The binder covers a surface of the type III-B CRISPR module-associated protein Cmr5, from an unclassified Candidatus Bathyarchaeota, where helices and loops present a mix of nonpolar and charged side chains. All structures and outcomes here come from computation, so they are plausible but unmeasured.

Target sequence: MKVEELLRDRGLAGFGDSLVNFLYSLAATRRYGRPMGLKVGNKALAEAVRRSKLRELLPRRVDRKTMGDYAEALIAYAWLRGFVTTDSCVEILAGDIDNPIDAFTNLLKTVMEALKGYEGEDC

Starting nanobody (VHH): QLQLVESGGGLVQAGGSMRLSCAASRNSDIVEMGWHRQAPGKQRELVAKIDVGIISYADSVKGRFTISRDNTKNTVYLQMNSLKVEDTAVYYCAAIERYGRSAYWGQGTQVTVSS

Backbone model:
């Protein structure tokens, strides 16, 4: 499966938006020991897309929102396939909980590495 | 073990149509289903798949074949239209479970397109 195909199903990015915010909130809740609700914005996700080198696998001329959608869809794809777990994602995000760009950069790198072992030659 | 039961193959004239079906033996957490084919003396090739809702086709069948899935029955279909002699092959159903990296395969069904 090629990364550029991830937005053929609009539902994947929509599910991914809910998933990444849940994972981020759960990471913060565990890290600080109290319930916390967080959302990651498109600006932070787009920067994580650039720093993880995911941007190099995307179509040309995608905007910030679309880069965020690809990041959300990629994380959702890996999670739905079982290549990453809720706990593994939360552990990564908790490691940089106060710096969402670094947290999601590391999560995207981990997801891309997991996909290399499954015909994910484009990651 | 997950078993895949294929049906619908046979002999058809060029230009004709055929529909293949493949049902999984149990309700499983299947995240990918698809069809591959192998012509005599050739390597098995992907024909079409649905991977977490993302549909892909081989270029040679695009516009002629349609894959669909009935999630309530864990069944995948391949509608094959405008068939060509080149489409003659054994068609195999494949499915991948969540957490899986290897496919389960059906027994294969022969599709023969005569000129």
């Amino acid at each position: 499966m090629k990364v550029e195909e991830l937005l053929r199903d609009r539902g994947l990015a929509g599910f991914g938006d809910s998933l990444v915010n849940f994972l981020y909130s759960l990471a913060a809740t565990r890290r600080y020991g109290r319930p916390m609700g967080l959302k990651v914005g498109n600006k932070a996700l787009a920067e994580a897309v650039r720093r993880s080198k995911l941007r190099e696998l995307l179509p040309r001329r995608v905007d910030r929102k679309t880069m965020g959608d690809y990041a959300e869809a990629l994380i959702a794809y890996a999670w739905l396939r079982g290549f990453v777990t809720t706990d593994s994602c939360v552990e990564i995000l908790a490691g940089d909980i106060d710096n969402p760009i670094d947290a999601f950069t590391n999560l995207l790198k981990t997801v891309m590495e997991a996909l290399k072992g499954y015909e994910g030659e484009d990651c | 073990q997950l078993q895949l039961v294929e049906s619908g193959g046979g002999l058809v004239q060029a230009g004709g149509s055929m529909r293949l079906s493949c049902a999984a033996s149990r309700n499983s957490d299947i995240v990918e289903m698809g069809w591959h084919r192998q012509a005599p003396g050739k390597q098995r090739e992907l024909v079409a798949k649905i991977d977490v809702g993302i549909i892909s086709y081989a270029d040679s069948v695009k516009g002629r074949f349609t894959i669909s899935r009935d999630n309530t029955k864990n069944t995948v279909y391949l509608q094959m239209n405008s068939l060509k002699v080149e489409d003659t092959a054994v068609y195999y159903c494949a499915a991948i479970e969540r957490y899986g990296r290897s496919a389960y395969w059906g027994q294969g069904t022969q599709v023969t397109v005569s000129s």

Numbering runs sequentially along each chain, without an antibody scheme. Every edit is made to the binder, and every variant is compared with the parent sequence, the best design so far.

We begin with I55R and I96T. I55, in CDR2, hydrogen-bonds through its backbone to target R8, while I96, in CDR3, grazes target R81 and Y118. If both are introduced, the predicted verdict for binding is no change, and the parent sequence stays. R55 only brushes R8, and T96 brushes R81, suggesting that the hydrogen bond is dispensable.

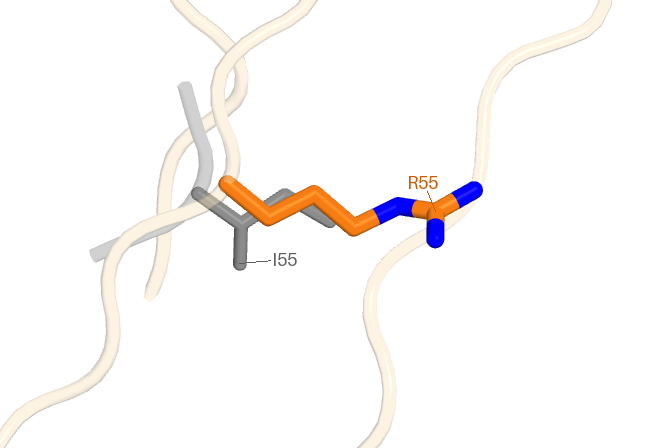
I55R is shown with the old side chain gray and the new one orange; target residues, blue in other close-ups, are too distant to appear. In every panel, a dashed line is a polar contact in that particular model; the text goes by what most predictions agree on, which may be fewer bonds.

E32V replaces a CDR1 glutamate that forms a salt bridge with target R81 and a hydrogen bond with target Y118. The modelled interface is likely better than that of the parent sequence, so E32V is carried forward. Valine gives up both polar bonds and rests against R81. Probably this site suits a nonpolar group better than a charge, which must shed water to bind.

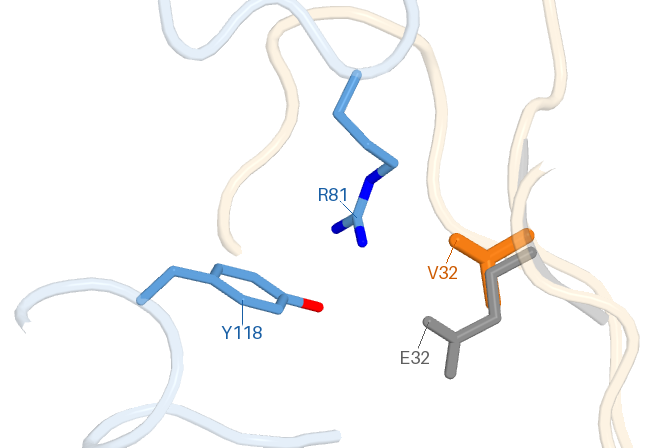
E32V is shown with target R81 and Y118.

I54K puts a charge in CDR2, where isoleucine lies against target L6. If it goes ahead, the parent sequence is expected to remain the better binder. Lysine contacts target M1 instead, and binder I55 loses its bond to target R8. A charged group may fit poorly beside the target's nonpolar side chains.

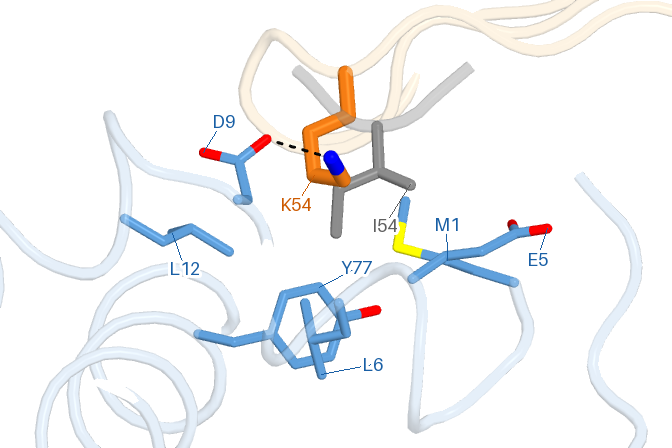
I54K is shown among target M1, E5, L6, D9, L12 and Y77.

V31N and Y99D come together. V31, in CDR1, leans on target R81; Y99, in CDR3, makes a backbone-to-backbone hydrogen bond with R81 and covers target G82. The pair seems to diminish predicted affinity sharply and is dropped. The variant cannot be placed reliably on the target. Added polarity around R81 may be the cause, but neither edit is isolated.

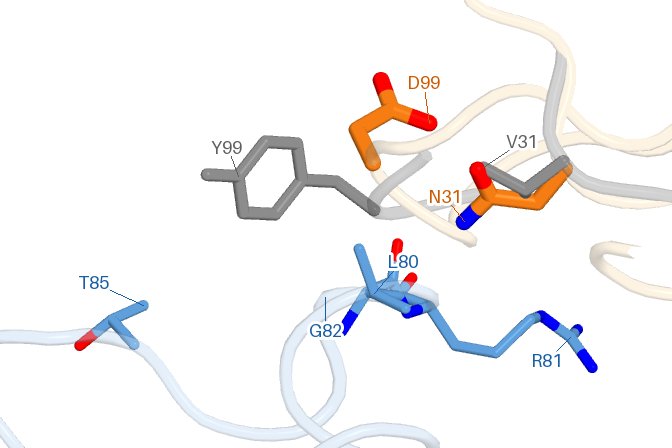
V31N and Y99D are laid onto the parent's pose near target L80, R81, G82 and T85.

Consider S56Y with R98S. S56, in CDR2, skims target E5 and R8, and R98, in CDR3, hydrogen-bonds to the backbone of target W79. With both introduced, the computed verdict is impaired binding. Y56 gains contact with E5, but S98 hardly reaches target L80. Losing arginine's reach plausibly outweighs the new packing.

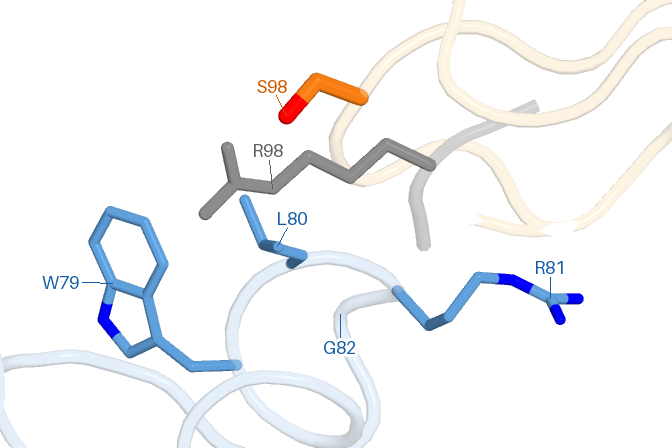
R98S is shown beside target W79, L80, R81 and G82.

R98V and R101T remove two CDR3 arginines, the first bonded to target W79, the second lightly touching target Y118 and E121. The predicted interface is likely worse than the parent's. V98 only grazes target L80 and T101 grazes E121, while binder I55 and Y99 lose their backbone bonds. The shorter side chains may anchor the loop less well.

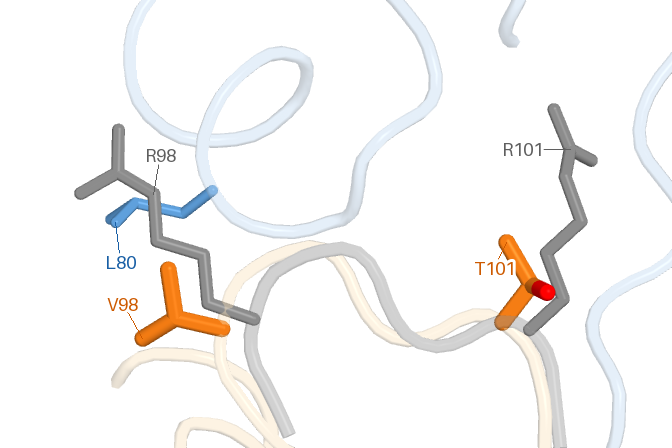
R98V and R101T are shown near target L80, with the old binder laid onto the new pose.

V32Q alters the CDR1 valine resting on target R81. With this edit, the parent sequence is predicted to bind better, and it stays. Glutamine makes only glancing contact with R81, and binder I55 loses its backbone bond. Since glutamate also trails valine, the trouble is probably length or polarity rather than charge alone.

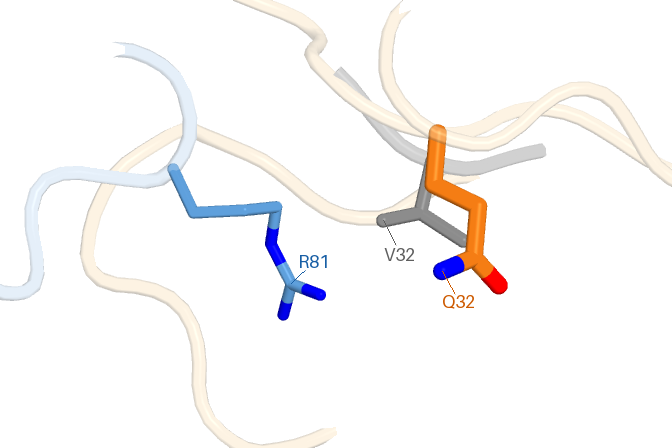
V32Q is shown beside target R81.

I54L and Y99L place leucines where the binder meets target L6 and target R81 and G82, respectively. Together they seem to leave predicted affinity intact, and neither is kept. L54 shifts onto target L12 and Y77, and L99 preserves tyrosine's contacts. Position 54 apparently accepts another large aliphatic residue, and position 99 appears not to need a ring.

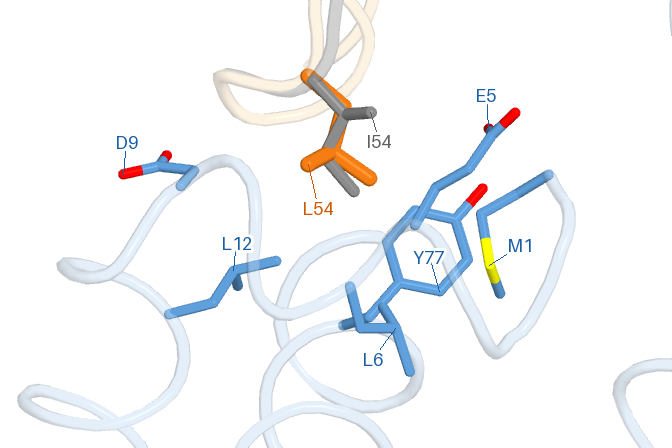
I54L is shown among target M1, E5, L6, D9, L12 and Y77.

K49R and I54T both lie in CDR2, where K49 forms a salt bridge with target D122 and I54 contacts target L6. If they are introduced, the predicted verdict is severely impaired binding. No dependable pose emerges, so contacts cannot explain the result. Threonine may be too small and polar, or arginine too bulky.

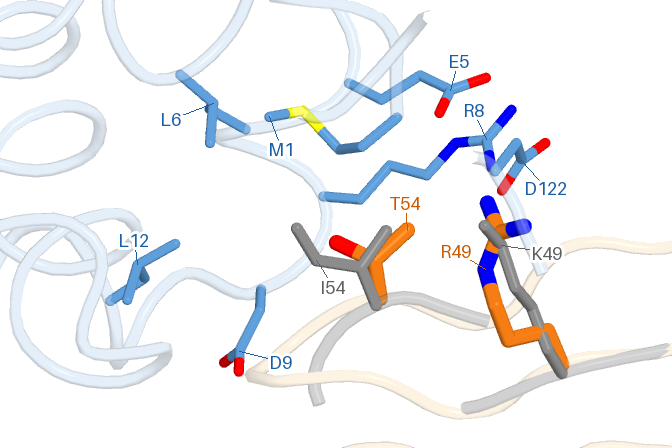
K49R and I54T are laid onto the parent's pose, with target residues including L6, D9, L12 and D122.

D51I and V52Y change neighbours in CDR2. D51 hydrogen-bonds to target Y77 and pairs with the charge of target R81; V52 nestles against target Y77, L80 and R81. The computed interface is likely far worse than the parent's, with no trustworthy binding geometry. Isoleucine cannot make aspartate's polar bonds, and tyrosine may overfill valine's space; either could be responsible.

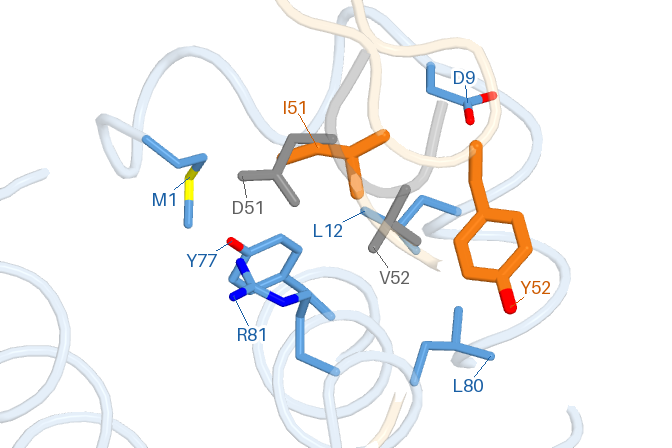
D51I and V52Y are laid onto the parent's pose, with target residues including Y77, L80 and R81.

D51L and Y99N replace that same aspartate, bonded to target Y77 and R81, and the tyrosine over target G82. If they go ahead, the parent sequence is expected to be much the better binder. The variant has no convincing placement. Loss of aspartate is shared with the previous variant, which implicates it without proving the case.

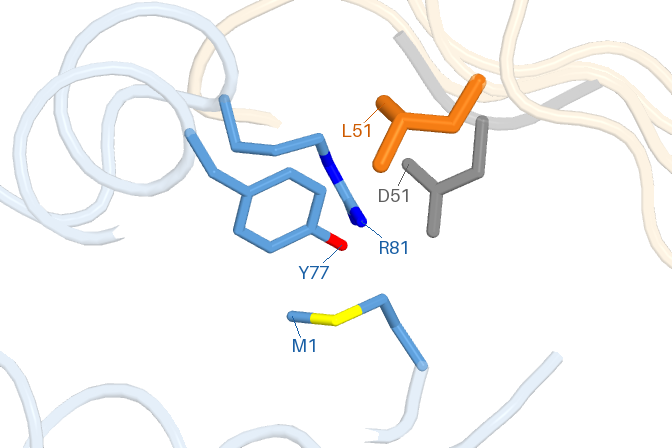
D51L is laid onto the parent's pose beside target M1, Y77 and R81.

R98H and Y99L alter the CDR3 residues that bond to the backbone of target W79 and R81, respectively. They seem to diminish modelled affinity. L99 retains its contacts, whereas H98 only skims target residues 79 to 82. Because Y99L was tolerated alongside I54L, the shorter histidine is the likelier cause.

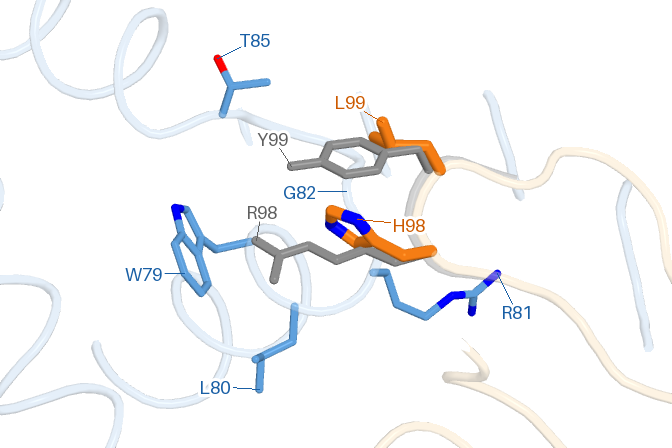
R98H and Y99L are shown with target W79, L80, R81, G82 and T85.

Now take I55P with Y99F. I55 has its backbone bond to target R8, and Y99 meets target R81 and G82. With both introduced, the predicted verdict is improved binding, and this variant becomes the parent sequence. P55 gives up the R8 bond, while F99 keeps tyrosine's contacts. Binder V32, I54 and S56 gain packing against target C123, D9 and M1, respectively. Proline may settle CDR2 into a useful shape, though the credit cannot be divided.

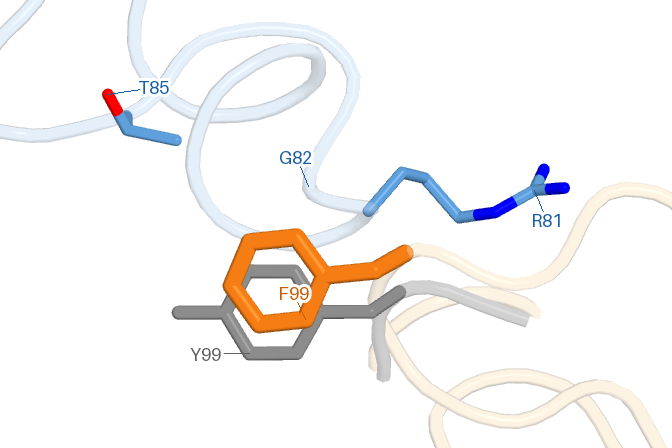
Y99F is shown beside target R81, G82 and T85.

V32S changes the valine that now touches both R81 and C123 of the target. The modelled interface is likely far worse than the parent's. Serine holds no consistent contact with the target. This single edit supports the inference that position 32 needs compact nonpolar bulk.

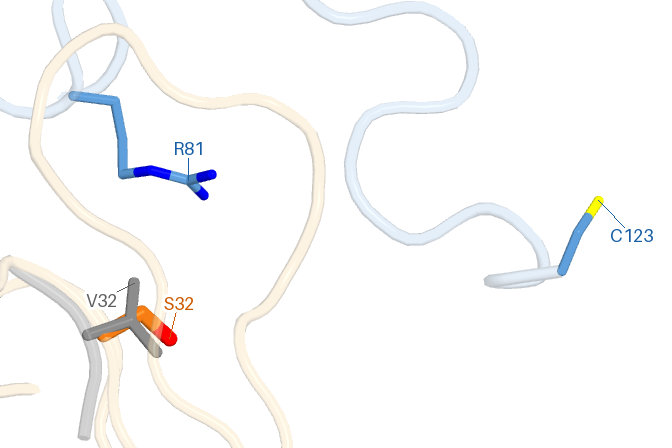
V32S is shown with target R81 and C123.

V52R replaces the valine lying against target Y77, L80 and R81. If it goes ahead, the parent sequence is predicted to bind far better. No reliable pose is found. A long, positive side chain probably crowds this spot and repels R81.

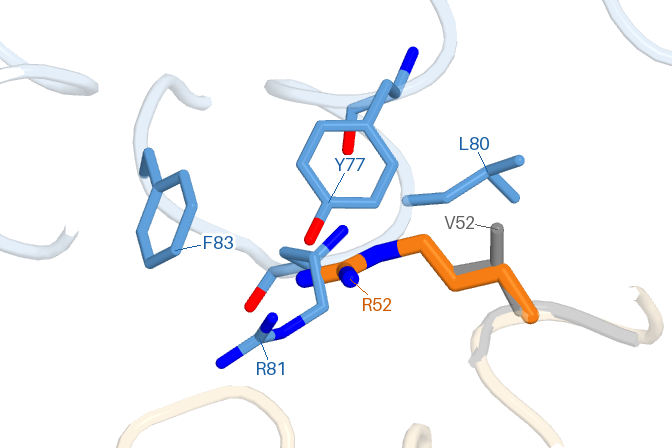
V52R is laid onto the parent's pose near target Y77, L80, R81 and F83.

I96V and F99G shrink two CDR3 residues. I96 touches target C123, and F99 bonds to the backbone of target R81 and covers target G82. The pair seems to enhance predicted affinity, and both are kept. V96 still meets C123, and G99 retains the backbone bond. Binder G100 adds a backbone hydrogen bond to R81, while binder R98 and R101 settle against target G82 and F83. Glycine's flexibility may let the loop fit more closely, although I96V could contribute.

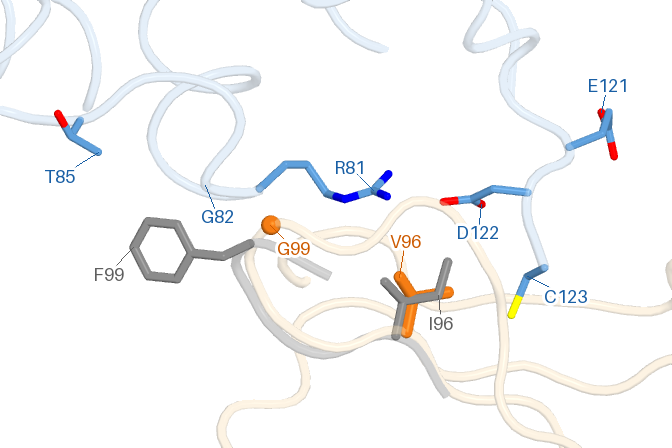
I96V and F99G are shown with target R81, G82, T85, E121, D122 and C123.

That variant is the best overall. It carries E32V, I55P, I96V and Y99G relative to the start, and is predicted to bind far better, with a confidently modelled interface.

Final sequence: QLQLVESGGGLVQAGGSMRLSCAASRNSDIVVMGWHRQAPGKQRELVAKIDVGIPSYADSVKGRFTISRDNTKNTVYLQMNSLKVEDTAVYYCAAVERGGRSAYWGQGTQVTVSS

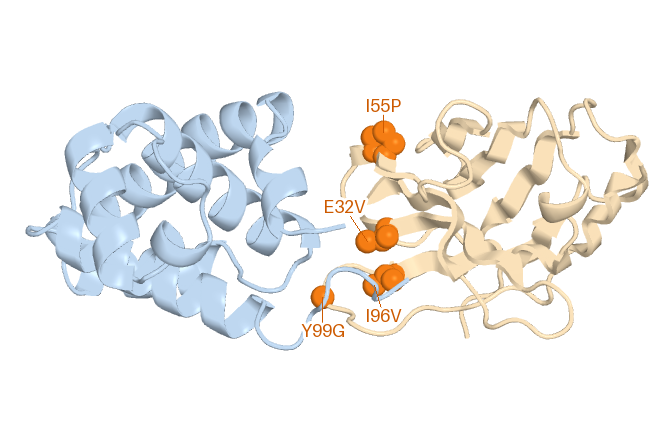
The whole final complex shows the target in pale blue and the binder in pale orange, with side chains that differ from the start as orange spheres.

The predictions favor a binder that surrounds target R81. Valines at binder positions 31, 32 and 52 pack against it, while binder D51 supplies a salt bridge and hydrogen-bonds to target Y77 and Y118. Single edits support valine at 32 and 52; the case for V31 and D51 rests on contacts and paired edits.

Around that centre, the predictions favor isoleucine or leucine at binder position 54 and arginine at 98, long enough to reach the target backbone. Position 99 appears to work mainly through its backbone, and glycine there, valine at 96 and proline at 55 all belong to favored pairs. The changes to avoid are polar residues at 32, lysine at 54 and arginine at 52, and, with less certainty, any replacement of D51 or R98.